The target was a bacterial NadR/Ttd14 AAA domain-containing protein: MAGNLKVGVVGACGTGKSELVTRLKKRGIDAHHIAQEHSYTPHMWQIVTNPDILIYLKVSFNVSLERKNFNLTFDEFNEQLQRLRHAEAHADLIINTDSLTPDEVFEDVMTSLLEI

The starting binder was a nanobody, numbered sequentially along its chain: QVQLQESGGGLVQAGGSLRLSCAASGRTDGTYSIGWFRQAPGKEREFVAAVNSSGTLTYNADSVKGRFTISRDNAKNTVSLQMNSLKPEDTAVYYCAAGRNLILKKETVLYWGQGTQVTVSS

Folding the sequences together gives this model.
């Protein structure tokens, strides 16, 4: 049924891409995290994965820093956002993760995927 | 029990921008996703975009991705649709809609607004 959909997940550092993909895979979803935030090719997500559903995870700089990494500068974070612009403009689902745990992100995404 | 009132419609030139607002009032003792549909003359009402009850998750129709941004301010009980890079094809009556699910379908909408006209001239 819905298990045929290829799902791509993109987002800046600290958004929990790997956590979401791991949880989706455990439920039998064909999910891929895509390191678009590190690519100078704006549409790499499309070339590499070409997902049926693109999920864009958002995070603010301060929350990203708190979750992952005290070494990330604001300028480096903004560069990641620039590399993600094409993916954001093509995303089917966009989720702001600032106030959500990994489980809450998974539940919201899973509920929405089942509706598609 | 829920009343939805749209504002912000009008006439704009192609390439321009408009911001629509939807104010929710009445008894809101449930959680609702709120979104927008539009209907051009002679066409079926079609989905545009929606945001979940907390405002954290949005879903956009293909025809408006990258151009329209939906957002929600729960303190003001409003949902906004920022429409950029408008095209004549965006000309329609825009309806605010509320339902239980983020992926709103015409058949599952619980509450409709009265609509606001958006006209995009070339």
């Amino acid at each position: 049924m819905a298990g045929n959909l290829k799902v791509g997940v993109v987002g800046a550092c600290g958004t929990g891409k790997s956590e979401l993909v791991t949880r989706l895979k455990k439920r039998g979803i064909d999910a891929h995290h895509i390191a678009q935030e590190h690519s100078y090719t704006p549409h790499m997500w499309q070339i590499v994965t070409n997902p049926d559903i693109l999920i864009y995870l958002k995070v603010s700089f301060n929350v990203s820093l708190e979750r992952k990494n005290f070494n990330l500068t604001f300028d480096e974070f903004n560069e990641q956002l620039q590399r993600l612009r094409h993916a954001e403009a093509h995303a089917d689902l966009i989720i702001n993760t600032d106030s959500l745990t990994p489980d809450e992100v998974f539940e919201d995404v899973m509920t929405s995927l089942l509706e598609i | 029990q829920v009343q939805l009132q749209e504002s912000g419609g009008g006439l704009v030139q192609a390439g321009g921008s408009l911001r629509l607002s939807c104010a929710a009032s009445g008894r809101t003792d449930g959680t609702y996703s709120i979104g927008w549909f539009r209907q051009a003359p002679g066409k079926e009402r079609e989905f545009v975009a929606a945001v979940n009850s907390s405002g954290t998750l949005t879903y956009n129709a293909d025809s408006v991705k990258g151009r329209f941004t939906i957002s929600r301010d729960n303190a003001k009980n409003t949902v906004s649709l920022q429409m950029n890079s408008l095209k004549p094809e965006d000309t329609a009556v825009y309806y605010c809609a509320a339902g239980r699910n983020l992926i709103l379908k015409k058949e599952t909408v619980l509450y409709w607004g009265q609509g606001t006209q958006v006209t995009v001239s070339s």

The site lay along the target's L93–N96 strand and the helices nearby. In CDR2, the binder's T56 and T58 made backbone hydrogen bonds with target N96 and I94, while L57 and Y59 supplied side-chain contacts. Framework K65 formed a salt bridge with target D92, and N101 and I103 of CDR3 rested against target E115. All structures and effects on binding here are a prediction model's plausible estimates, not measurements.

The first variant, L57->I + K105->R, strengthened the modelled interaction. I57 lay against target I95 and D108 as leucine had. Where lysine had only grazed target E115, arginine hydrogen-bonded to its backbone, and the binder's I103 gained contact with target I116. The gain may have come from firmer anchoring of CDR3, though neither mutation was tested alone. This variant became the incumbent.

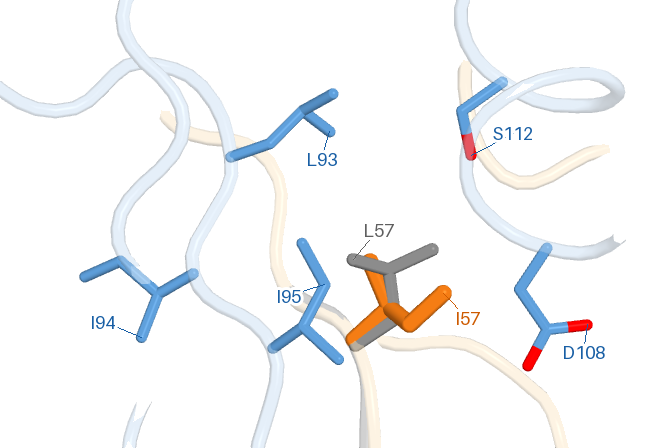
L57->I near target I95 and D108, with the old side chain gray, the new one orange and target residues blue. In every panel, a dashed line is a polar contact in that particular model; only those that persist from model to model count as bonds in the text.

With I57->Y, the modelled interface deteriorated sharply. The model could no longer place the binder reliably, suggesting that an aromatic ring was too large for the space isoleucine occupied beside target I95 and D108.

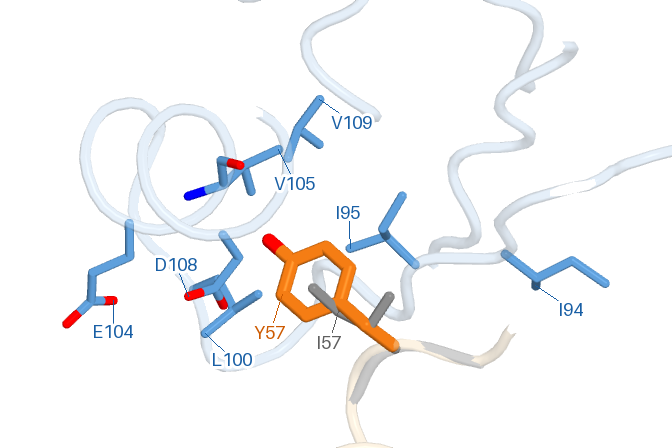
I57->Y laid onto the earlier pose, near target I95, L100 and D108.

T56->A left the modelled interaction essentially unchanged. Alanine gave up threonine's contact with target L100 but kept the backbone hydrogen bond to target N96, so the main chain seemed to matter most here. The incumbent kept its threonine.

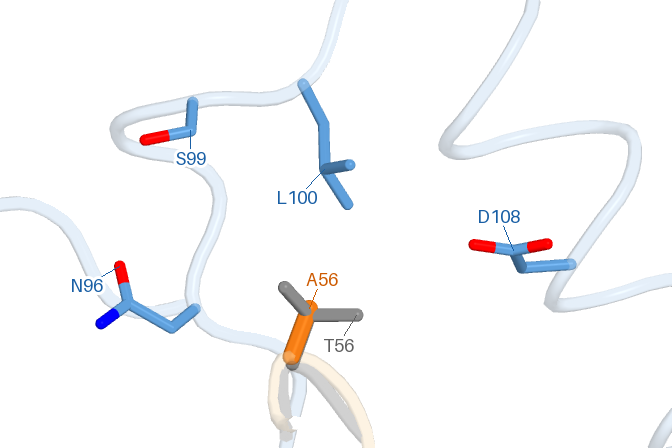
T56->A beside target N96 and L100.

Y59->F + L102->D was far inferior by the score. Y59 had lain against target D92, L93 and I116, and L102 had made a backbone hydrogen bond to target E115; the variant had no dependable pose. Losing the tyrosine hydroxyl or bringing a carboxylate near E115 could each have been responsible.

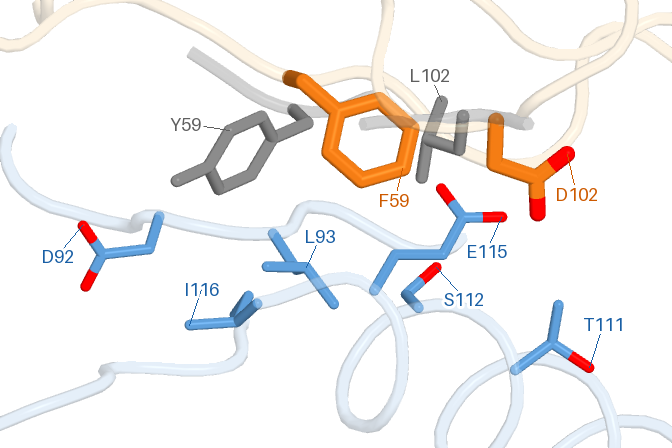
Y59->F + L102->D with target D92, L93, E115 and I116.

T56->Y + I57->R also underperformed badly in silico. No trustworthy complex emerged to replace the old contacts with target N96, L100, I95 and D108. Arginine might in principle have paired with D108, but adjacent large side chains plausibly crowded the strand pairing.

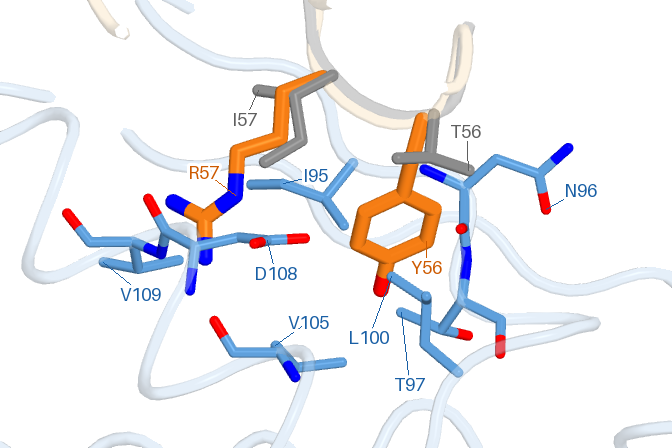
T56->Y + I57->R laid onto the earlier pose, near target I95, N96 and D108.

R105->G was expected to hurt considerably. It removed the side chain that had hydrogen-bonded to the backbone of target E115, and the binder's placement became uncertain. Since lysine had served at the start with hardly any contact, glycine's flexibility or lack of charge may have mattered more than that bond.

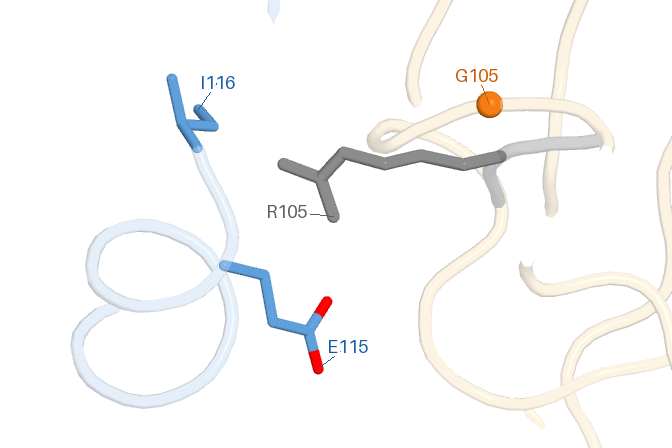
R105->G laid onto the earlier pose, beside target E115 and I116.

For N52->D + T56->D, the modelled interaction was much weaker. N52 had brushed target D108, whereas D52 made no consistent contact. D56 kept the backbone bond to target N96 and leaned on that residue instead of L100. Repulsion between the new carboxylates and target D108 was a reasonable, though unproven, explanation.

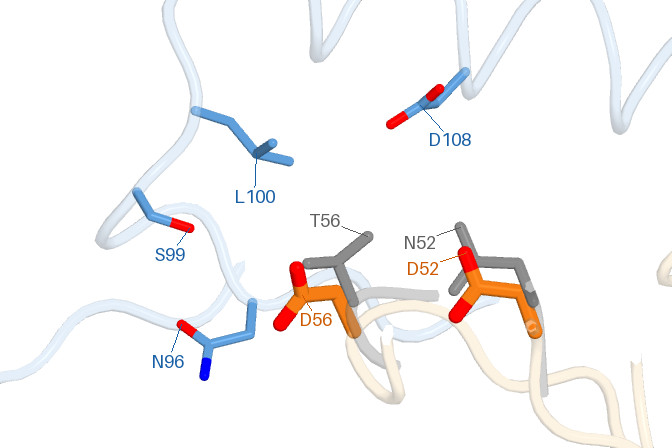
N52->D + T56->D near target N96, L100 and D108.

N101->S + R105->K outperformed the incumbent in silico. Asparagine had merely rested against target E115, while serine hydrogen-bonded to it, a natural role for a small hydroxyl beside a glutamate. The restored lysine scarcely reached E115, and the binder's I103 lost its backbone bond there. Serine's new bond may have outweighed those losses, although this comparison could not separate the mutations. Both were carried forward.

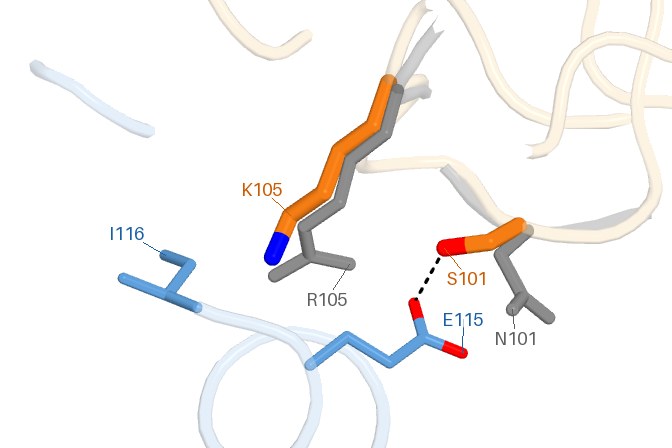
N101->S + R105->K beside target E115 and I116.

The modelled interface deteriorated greatly with T56->A + Y59->H. Alanine again kept the bond to target N96 and lost L100. Histidine hydrogen-bonded to the backbone of target D92 but gave up tyrosine's packing against D92, L93 and I116, and the binder's N60 lost its backbone pairing with D92. Because T56->A had been neutral in the previous incumbent, histidine was the likelier cause.

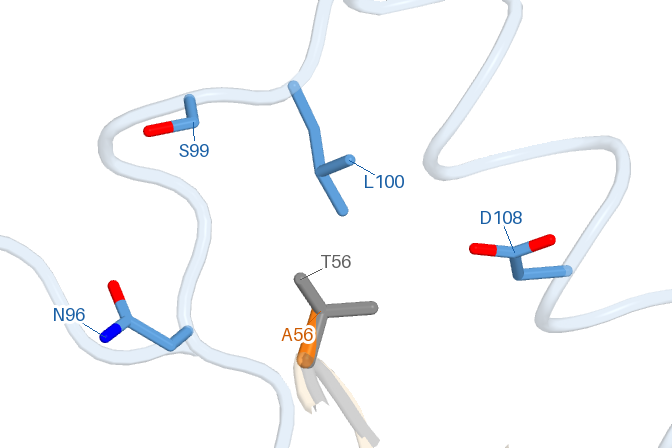
T56->A with target N96, S99 and L100.

T56->E + Y59->N scored as far inferior, and the model found no convincing arrangement. Asparagine lacked the ring that had covered target L93 and I116, while glutamate put a charge where threonine had touched target L100. Either could have done the damage.

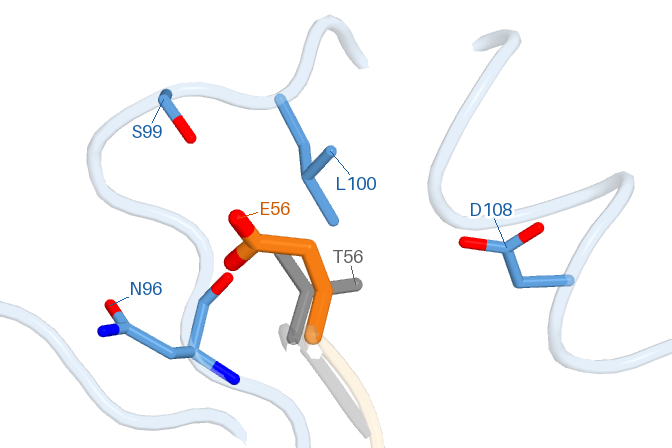
T56->E near target N96, L100 and D108.

I103->N made the modelled interaction much weaker. Asparagine still lay against target E115 and hydrogen-bonded to its backbone, but isoleucine's contact with target I116 disappeared, as did that of the binder's Y59 with target D92. A polar bond apparently could not replace hydrophobic packing at the end of this helix.

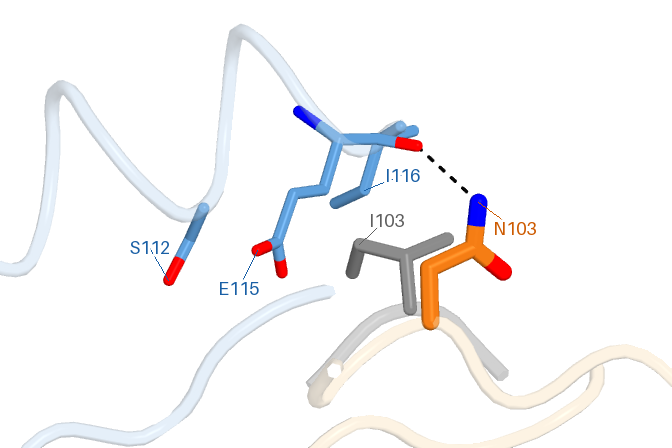
I103->N beside target S112, E115 and I116.

T58->H + L102->F underperformed in silico, and the pose shifted. Phenylalanine settled against target D108, T111 and S112 and made a backbone bond to E115, where leucine had made only glancing contacts. H58 lay against target L93, and the backbone bond to target I94 passed from binder position 58 to I57, while Y59 paired with target D92. T56 lost its bond to target N96, and I57 left target I95 and D108. The strand pairing had slipped in register, which presumably cost more than the new packing returned.

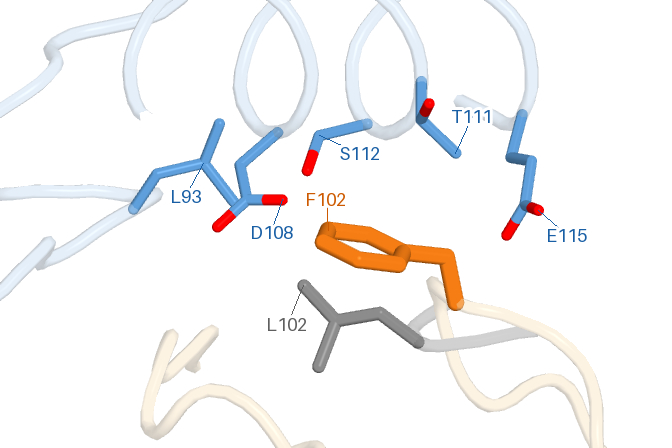
L102->F among target L93, D108, T111 and S112.

With I57->S, the modelled interface improved. Serine only skimmed target I94, I95 and D108, giving up isoleucine's packing, and the binder's Y59 lost contact with target L93. The contacts did not explain the gain; perhaps a smaller residue let the paired backbones sit more comfortably. This became the new incumbent.

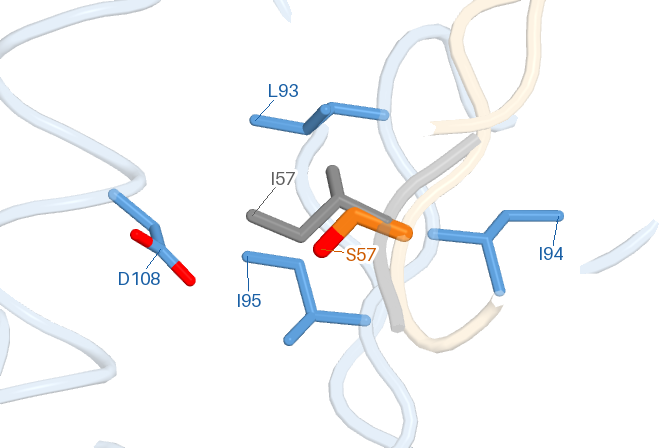
I57->S near target I94, I95 and D108.

T58->D was predicted to hurt severely, leaving the binder without a well-defined position. Threonine had paired with target I94 through its backbone. Aspartate favors strand geometry much less than a β-branched residue does, and its charge may also have been unwelcome beside that isoleucine.

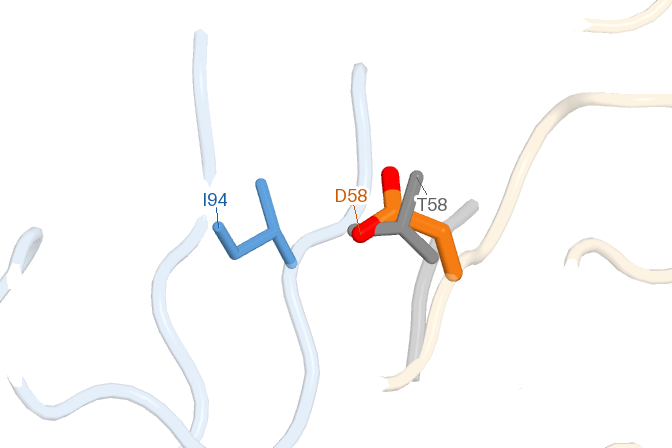
T58->D beside target I94.

S57->W + L102->N fell far below the incumbent in silico, with no reliable docking. The old side chains had made only light contacts, S57 around target I95 and L102 with target L93 and S112. Tryptophan probably overfilled the space, as tyrosine seemed to, though asparagine may have contributed.

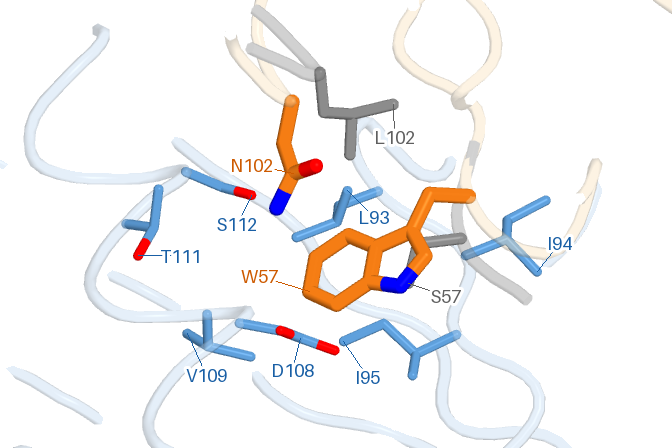
S57->W + L102->N near target L93, I95, D108 and S112.

T56->Y + S57->W likewise weakened the modelled interaction drastically. With no credible pose, neither the backbone bond to target N96 nor the light contacts around target I95 could be assigned. Neighboring aromatics again suggested crowding along the strand.

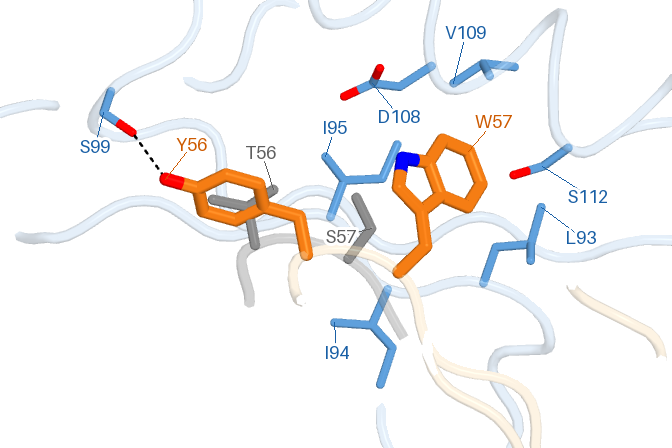
T56->Y + S57->W near target I94, I95, S99 and D108.

The best design overall carried L57->S + N101->S relative to the start, with K105 restored. It was far superior to the start by the score, and its interface was confidently predicted: QVQLQESGGGLVQAGGSLRLSCAASGRTDGTYSIGWFRQAPGKEREFVAAVNSSGTSTYNADSVKGRFTISRDNAKNTVSLQMNSLKPEDTAVYYCAAGRSLILKKETVLYWGQGTQVTVSS

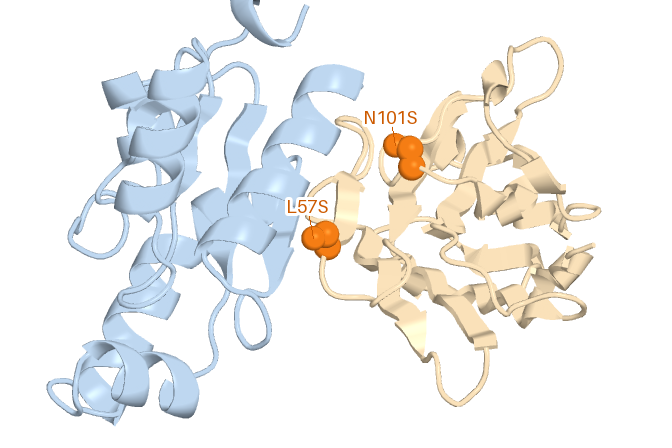
The final complex, with the target pale blue, the binder pale orange and the side chains that differ from the start as orange spheres.

For this target, the predictions favored a binder that paired backbone to backbone with its strand: T56 with target N96, T58 with I94 and N60 with D92. Threonine or alanine suited binder position 56, threonine suited 58, and small serine did best at 57. Tyrosine was favored at 59, against target D92 and I116, although its replacements were only tested alongside other mutations. Framework K65 and G66, never varied, held the target's A89–D92 stretch through a salt bridge and backbone bonds.

In CDR3, the predictions favored a small hydrogen-bond donor at 101 for target E115, a hydrophobic side chain at 103 against target S112 and I116, and lysine or arginine at 105, where the final lysine reached the backbone of E115. They disfavored bulky residues at 56 and 57, asparagine at 103, glycine at 105 and a shifted strand register. Every variant that added an acidic residue near this already acidic surface was predicted to fare much worse.